# A nanobody against a phytoplasma DUF2963 protein

The target is a DUF2963 domain-containing protein from Candidatus Phytoplasma solani: MVRPLKTINNQRRIKKMQKAKEYQTINYQSDGKTINFIEEFDPSTDKPVKTTFYQSDGTTVDYISEFDPSTRKIVKVTNFQQDGTTVDSISDFDPSTGKKVKTINYRSDGTIIDIFNF

The starting binder is a nanobody of 125 residues: QVQLVESGGGLVQAGGSLRLACIASGRPFSKFVMAWFRQAPGKEREFVAAIRRYSEFVYYGESVKGRFTISRDNAKNTVYLQMNRLKPEDTAVYFCAADDFLPPYYLSADGFDFWGQGTQVTVSS

Modelled complex:
Amino acid sequence: MVRPLKTINNQRRIKKMQKAKEYQTINYQSDGKTINFIEEFDPSTDKPVKTTFYQSDGTTVDYISEFDPSTRKIVKVTNFQQDGTTVDSISDFDPSTGKKVKTINYRSDGTIIDIFNF
Amino acid sequence: QVQLVESGGGLVQAGGSLRLACIASGRPFSKFVMAWFRQAPGKEREFVAAIRRYSEFVYYGESVKGRFTISRDNAKNTVYLQMNRLKPEDTAVYFCAADDFLPPYYLSADGFDFWGQGTQVTVSS
């Protein structure tokens, strides 16, 4: 059985629902201070639209997941290289099934290494 | 494409240890989140452990936390599962899995695109 990561998020979400301009929650690493990931929500549905995952330092981006607002399925993942700013790959997903459709892999100079169609 | 081949399974007495290995070929191993799942007869695949590609974030299923350790060796394109203090309940086929990212809320088999064929672990009482 997998321990859910949502325990800390639930405590933070209660306060978020009372403020229209605070549409995000922060999940922390086990130290309770270093960011693991941040979720951004659609205020009308209270569902995730974007999640930013950080590396162990809590400040350098690892990857970003984006969700379709109507189906709430993942539609795009942008993976970054270890610098947190250079795109490593972009994966697109079918918004109706949540299945991966295409991945474009990049070199550090921004040129394409390959394209995988699923 | 990616191929994943597990090894290290076998028969062991309760309280014993095994070390599973999974060797990846194809796309660069360092770009993958790697995971272990297990499936006992008549049950769904159960998440065991995962390790993220850059920061060595490790995740464990509750039933194995404290007993199992996941690790990776990027130079050998290999992920390991060290299983200590094994119990009969750990008897299952263990599968290696890989994907480009690790969703935070569903460490389920549906989130992984690439799979090995599995290796049997049997723990006798």

The site lies mostly on the target's β-strands, where aromatic side chains sit among polar and charged ones, and the binder approaches mainly with its CDR2 and CDR3 loops. Numbering is sequential along each chain and follows no antibody scheme. All structures and effects on binding here are computed, with none measured in a laboratory.

## First contacts of CDR2 and CDR3

The first candidate mutates tyrosine 54 to phenylalanine in CDR2. The tyrosine only grazes target Gln55, Asp62, Phe80, Gln81, Gln82 and Asp88. The mutation is predicted to strengthen the interaction, and this becomes the working design. The new ring rests against target Gln55, Asp62 and Gln82, while binder Asp100 gains hydrogen bonds to target Asn79 and Ser91. Removing the hydroxyl may let the ring settle closer.

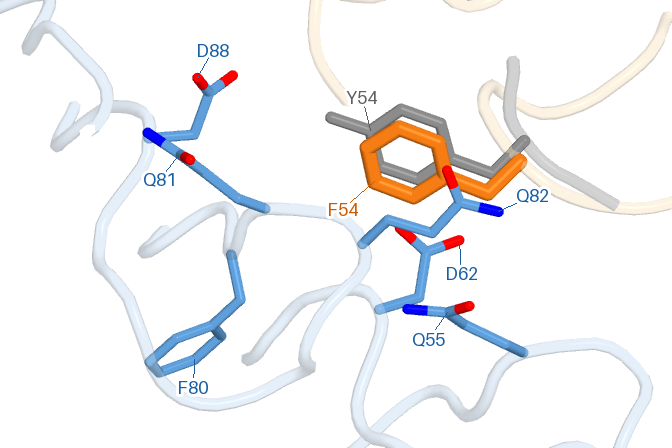
Tyrosine 54 to phenylalanine, with the old side chain in gray, the new one in orange and target residues, including Gln55, Asp62 and Gln82, in blue. Here and below, any dashes link polar atoms that lie close in one sampled model; some don't hold up in repeat predictions, and the text doesn't count them.

In CDR3, phenylalanine 101 to serine comes with tyrosine 105 to phenylalanine. Binder Phe101 lies against target Tyr63, Ile74, Val77 and Phe93, whereas Tyr105 just brushes target Met1. Next to the working design, this variant is predicted to bind worse and is dropped. The serine hydrogen-bonds to target Ser91 and Lys100, and the new phenylalanine meets target Phe53 and Phe67. Uncovering the hydrophobic patch probably outweighs these gains, though the two effects are not separated.

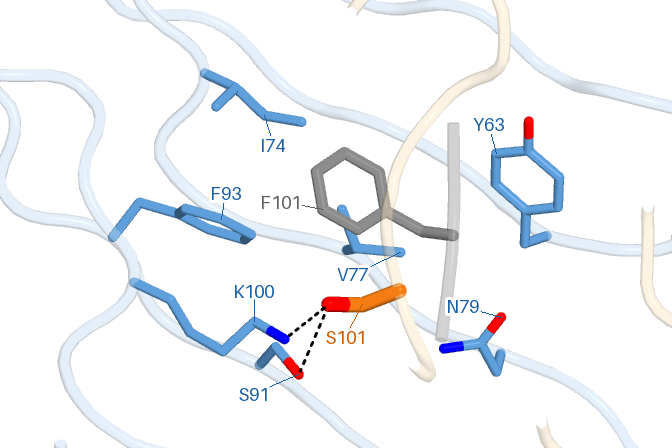
Phenylalanine 101 to serine, near target Tyr63, Ile74, Val77, Ser91, Phe93 and Lys100.

The next candidate combines phenylalanine 57 to isoleucine in CDR2 with aspartate 99 to asparagine in CDR3. The ring contacts target Gln29, Asn36, Gln55 and Ser56, and the aspartate forms a salt bridge with target Lys100. With these mutations, predicted binding goes up, and both are kept. The isoleucine still covers target Gln29 and Ser56, the asparagine hydrogen-bonds to the same lysine, and binder Pro104 reaches target Ile74. These contacts do not clearly explain the gain.

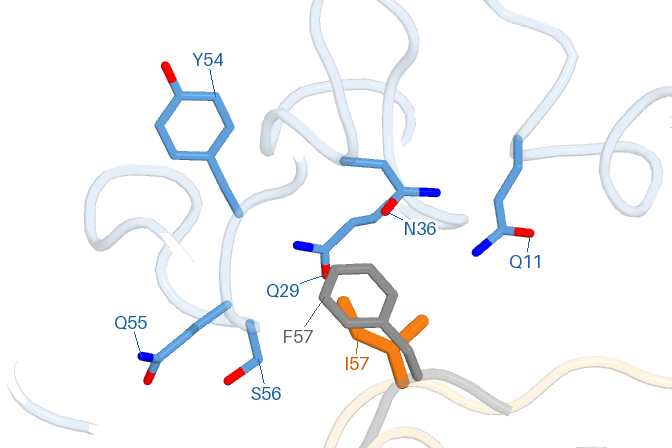
Phenylalanine 57 to isoleucine, beside target Gln29, Asn36, Gln55 and Ser56.

## Around target Asp62 and the edges of the site

Arginine 52 to lysine alters a CDR2 residue that pairs with target Asp62, leans on target Phe53, and hydrogen-bonds to target Asn36 and the backbone of target Tyr54. Its computed affinity comes out behind the working design's, so arginine stays. Lysine keeps the salt bridge and backbone bond but loses the rest. A single amine apparently cannot serve as many partners as the broad, flat guanidinium group.

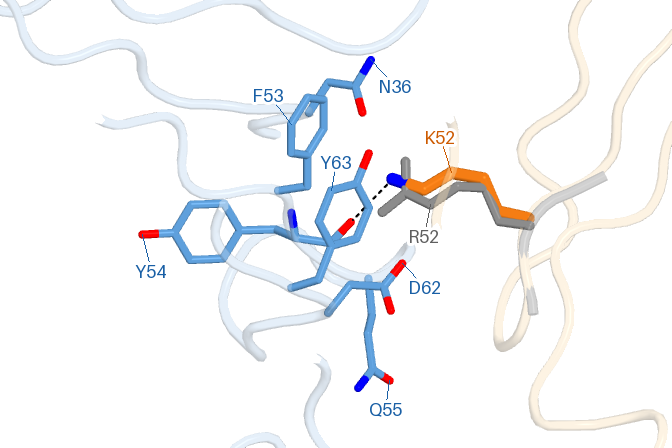
Arginine 52 to lysine, among target Asn36, Phe53, Tyr54 and Asp62.

Serine 55 to glycine and glutamate 56 to glycine remove neighboring CDR2 side chains. The serine has no lasting target contact, and the glutamate only skims target Ser56. The pair strengthens the modelled interaction and joins the working design. Neither glycine adds a contact. Binder Lys31 gains a hydrogen bond to target Asn105, while binder Asn99 loses its bond to target Lys100. Glycine may ease the turn, or losing a negative charge may help near an acidic surface.

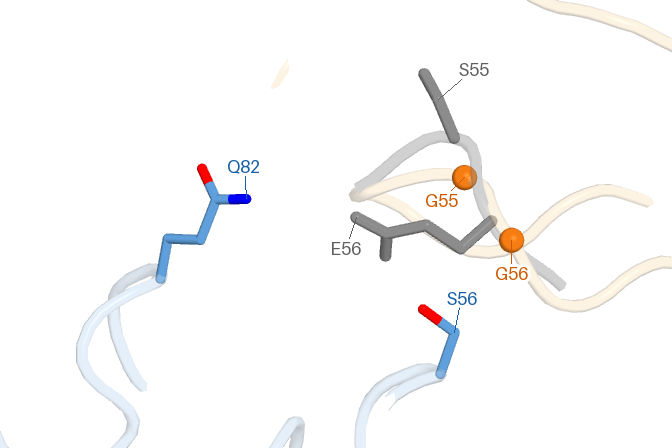
Serine 55 to glycine and glutamate 56 to glycine, with target Ser56 and Gln82.

Serine 108 to glutamine lengthens a CDR3 residue that lightly touches target Val2. The variant is predicted to bind about as well as the working design, which stays unchanged. The glutamine finds no stable partner, so despite small contact gains elsewhere, the position seems peripheral.

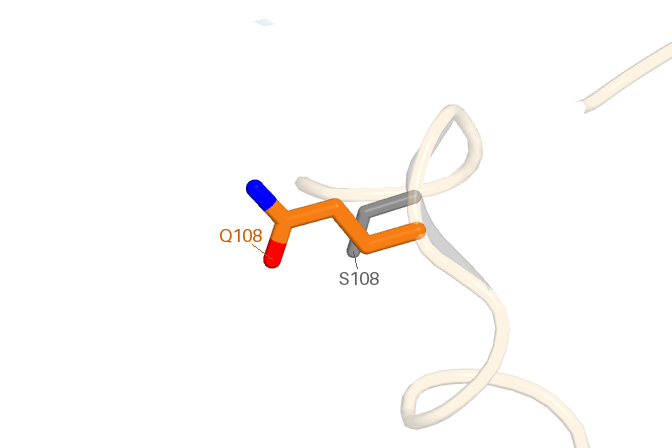
Serine 108 to glutamine, with no target residue close enough to draw.

Arginine 52 to lysine returns, now with aspartate 113 to asparagine in CDR3. The arginine has added target Tyr63 to its earlier partners, and the aspartate makes a salt bridge with target Lys100. With both mutations, expected binding goes down sharply, and neither is kept. The lysine holds only target Asp62, and the asparagine hardly reaches target Lys100. The fall exceeds that from lysine alone, suggesting that the lost salt bridge matters, although the working design has changed in between.

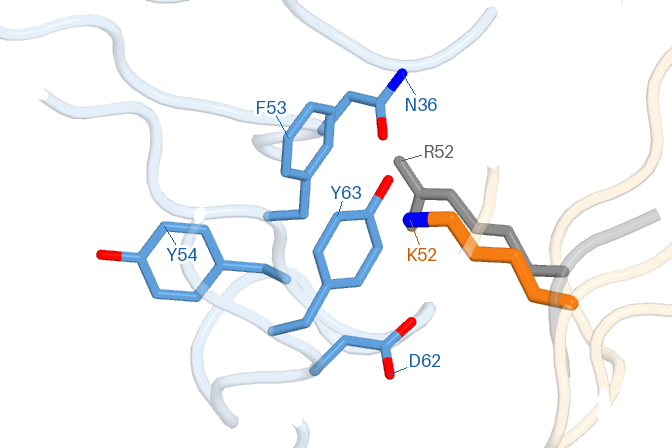
Arginine 52 to lysine, with target Asn36, Phe53, Tyr54, Asp62 and Tyr63.

Arginine 52 to leucine puts a hydrophobic side chain into the same network around target Asn36 and Asp62. Predicted affinity falls behind that of the working design, and the candidate is set aside. Leucine makes only faint contact with target Asp62, and binder Ile57 slips off target Gln29. The likely cause is that leucine offers neither charge nor side-chain hydrogen bonds.

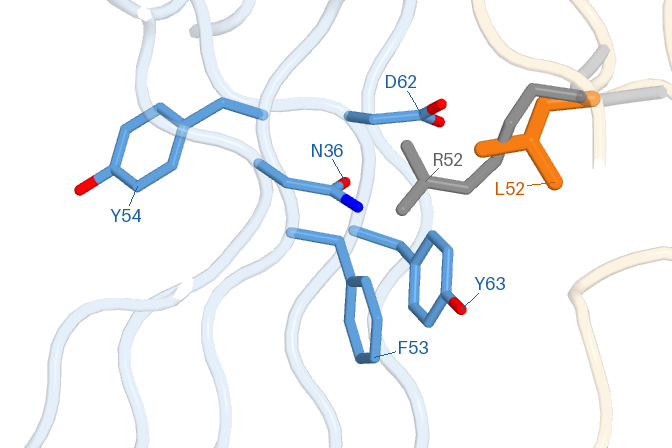
Arginine 52 to leucine, near target Asn36, Phe53, Asp62 and Tyr63.

Phenylalanine 54 to leucine is paired with leucine 102 to phenylalanine in CDR3. Binder Phe54 sits against target Gln55, Asp62, Gln81 and Gln82, and the backbone of binder Leu102 hydrogen-bonds to target Tyr63. The pair greatly weakens the predicted interaction and is discarded. The backbone bond survives, but the new leucine retains only target Gln55, and the binder shifts on the target. Either losing the flat ring at 54 or adding bulk at 102 could be responsible.

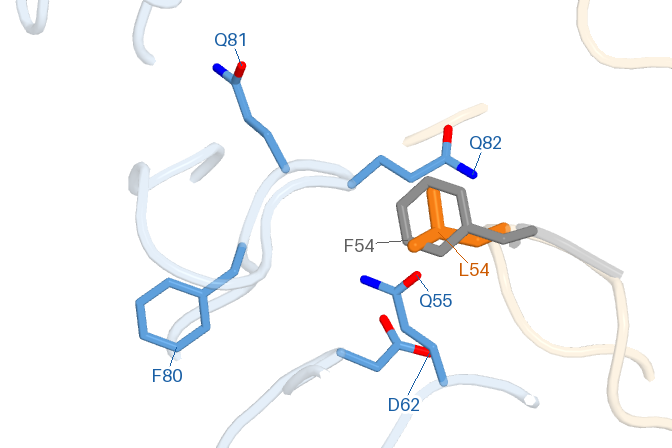
Phenylalanine 54 to leucine, beside target Gln55, Asp62, Gln81 and Gln82.

## CDR3 across the strands

Proline 103 to asparagine and tyrosine 105 to arginine come together. The proline makes no consistent contact, and the tyrosine merely brushes target Val2. Next to the working design, this variant is predicted to bind better, and both mutations carry forward. The arginine forms a salt bridge with target Glu39 and a hydrogen bond to target Asn27. The asparagine stays unengaged, but binder Pro104 now lies against target Phe37 and Phe53. Both the charge pair and a reseated loop plausibly contribute.

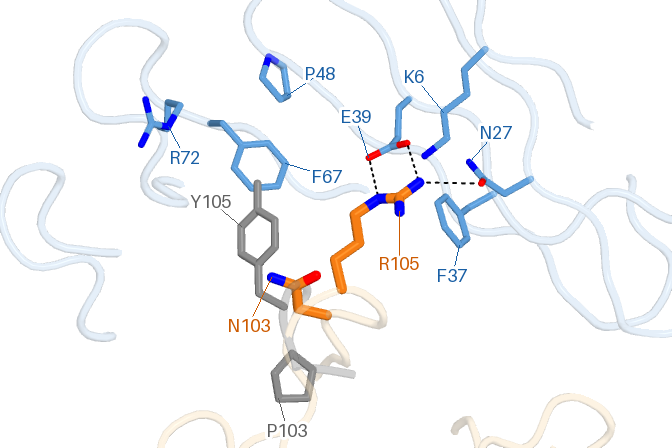
Proline 103 to asparagine and tyrosine 105 to arginine, with target Asn27, Phe37 and Glu39.

Phenylalanine 101 to isoleucine replaces the ring that spans target Tyr63, Ile74, Val77 and Phe93. With this mutation, modelled binding goes down, so phenylalanine remains. Isoleucine reaches only target Tyr63 and Val77, and binder Arg53 loses its hydrogen bond to target Asn79. The patch seems to need breadth as well as hydrophobicity.

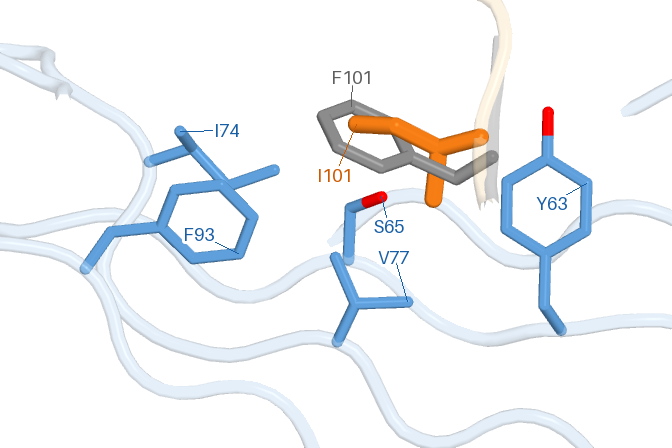
Phenylalanine 101 to isoleucine, among target Tyr63, Ile74, Val77 and Phe93.

## CDR2 and its neighboring loops

Phenylalanine 54 to glycine and isoleucine 57 to valine both trim CDR2. The ring contacts target Gln55, Asp62 and Gln82, and the isoleucine contacts target Gln29, Asn36 and Ser56. Computed affinity comes out far behind, and the working design stands. Glycine holds none of the ring's partners, and valine only skims those of isoleucine. The loop probably loses too much of its contact surface.

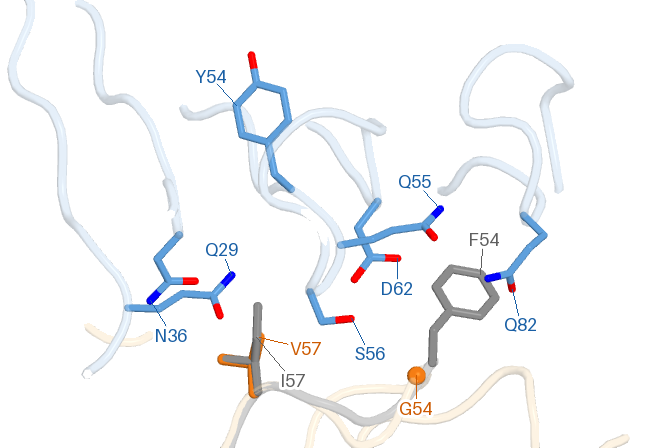
Phenylalanine 54 to glycine and isoleucine 57 to valine, near target Gln29, Asn36, Gln55, Ser56, Asp62 and Gln82.

Isoleucine 57 to tyrosine comes with aspartate 113 to leucine. The isoleucine has the same partners as before, while the aspartate pairs with target Lys100 and touches target Phe118. The combination is predicted to weaken the interaction severely and is not kept. Tyrosine retains target Gln29 and Asn36 but not Ser56, and leucine loses contact altogether. The missing salt bridge is again a suspect, though binder Arg53, Asp100 and Arg105 also lose hydrogen bonds.

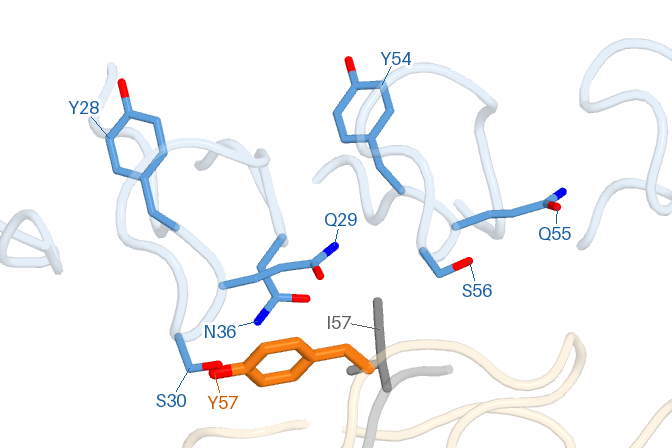
Isoleucine 57 to tyrosine, beside target Gln29, Asn36 and Ser56.

Arginine 52 to tyrosine and proline 104 to valine alter the network around target Asp62 and the contact with target Phe37 and Phe53, respectively. This variant is expected to bind far worse than the working design and is dropped. Tyrosine rests against target Asp62 without the arginine's polar bonds, and valine keeps only target Phe53. The result fits a need for arginine at 52, with the valine's share unknown.

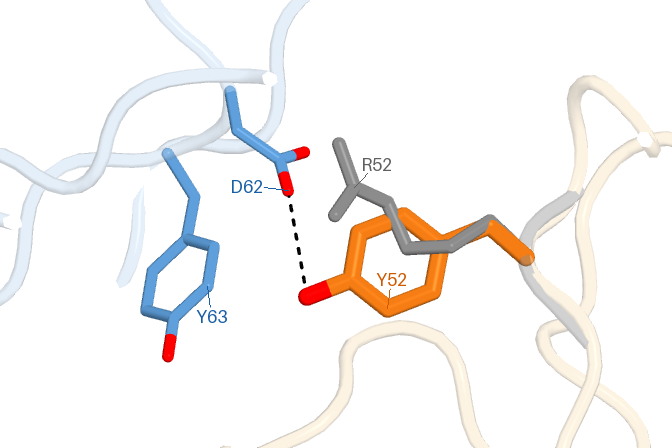
Arginine 52 to tyrosine, with the old binder laid onto the new pose beside target Asp62 and Tyr63.

Isoleucine 57 to asparagine and phenylalanine 101 to tyrosine add polarity to residues that cover, respectively, target Gln29, Asn36 and Ser56 and the hydrophobic patch. With these mutations, predicted binding goes down, and neither is adopted. Tyrosine preserves the ring's contacts, whereas asparagine trades its packing for a hydrogen bond to the backbone of target Ser56. That points toward position 57, although burying the new hydroxyl could also be costly.

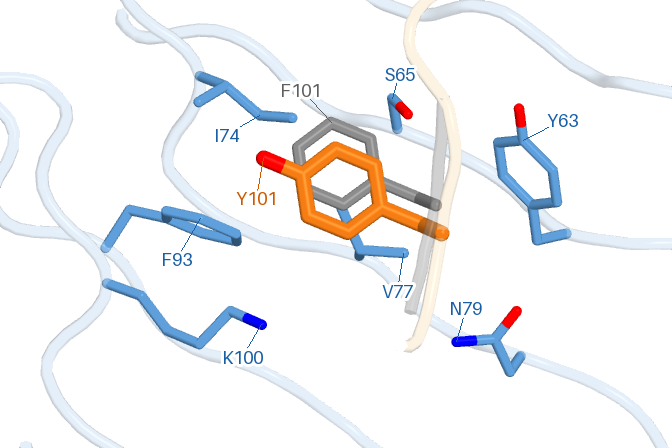
Phenylalanine 101 to tyrosine, among target Tyr63, Ile74, Val77 and Phe93.

Valine 33 to alanine shrinks a CDR1 residue with no persistent target contact. Its predicted affinity comes out ahead of the working design's, and the mutation is kept. Alanine makes no contact either, but binder Arg52 gains a hydrogen bond to target Tyr63, binder Phe54 regains target Gln81, and binder Asp113 settles against target Lys100. The smaller side chain may give the adjacent loops room to seat.

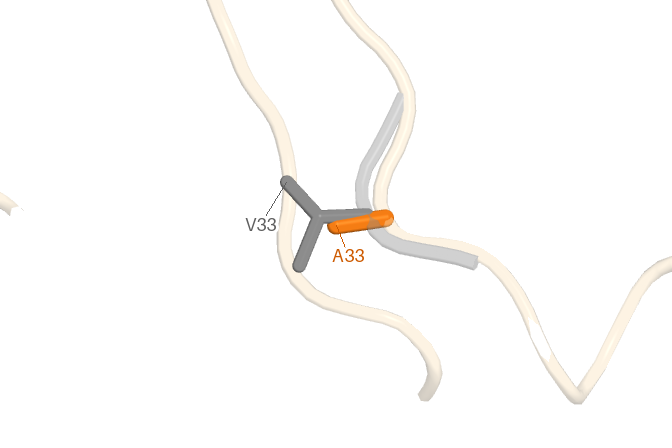
Valine 33 to alanine, with no target residue near enough to show.

## The whole interface

This last candidate is the best overall, with a confidently modelled interface and far better predicted binding than the start. It carries Ala33, Phe54, Gly55, Gly56, Ile57, Asn99, Asn103 and Arg105.

Its sequence is: QVQLVESGGGLVQAGGSLRLACIASGRPFSKFAMAWFRQAPGKEREFVAAIRRFGGIVYYGESVKGRFTISRDNAKNTVYLQMNRLKPEDTAVYFCAANDFLNPRYLSADGFDFWGQGTQVTVSS

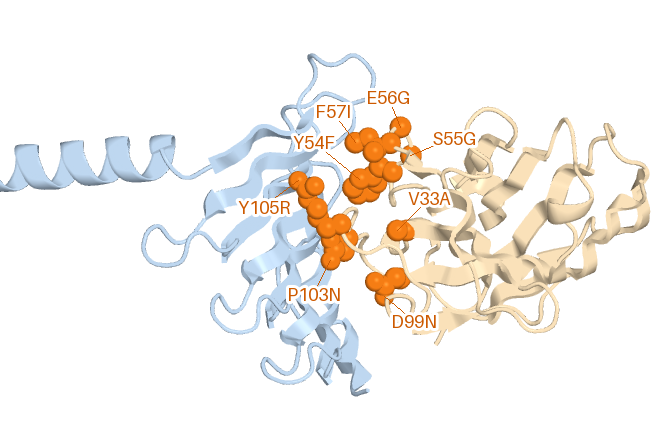
The final complex, with the target in pale blue, the binder in pale orange and side chains that differ from the start as orange spheres.

The predictions favor a binder that meets the target's acidic residues with arginines. Binder Arg52 has the clearest support, combining a salt bridge to target Asp62 with hydrogen bonds and aromatic contacts. Binder Arg53, never varied, pairs with target Asp62 and Asp88, and binder Arg105, introduced alongside another mutation, reaches target Glu39. In the other direction, binder Asp100 and Asp113 supply negative charge for target Lys100.

For packing, the predictions favor phenylalanine at binder position 101 across the hydrophobic patch, phenylalanine at 54 against the target's glutamines, and isoleucine at 57. Small residues appear to suit positions 33, 55 and 56, probably by helping the loops fit. The changes to avoid are replacing Arg52, even with lysine, and shrinking Phe101. On the less direct evidence of paired mutations, the predictions also disfavor trimming Phe54, making Ile57 smaller or more polar, and removing the charge of Asp113.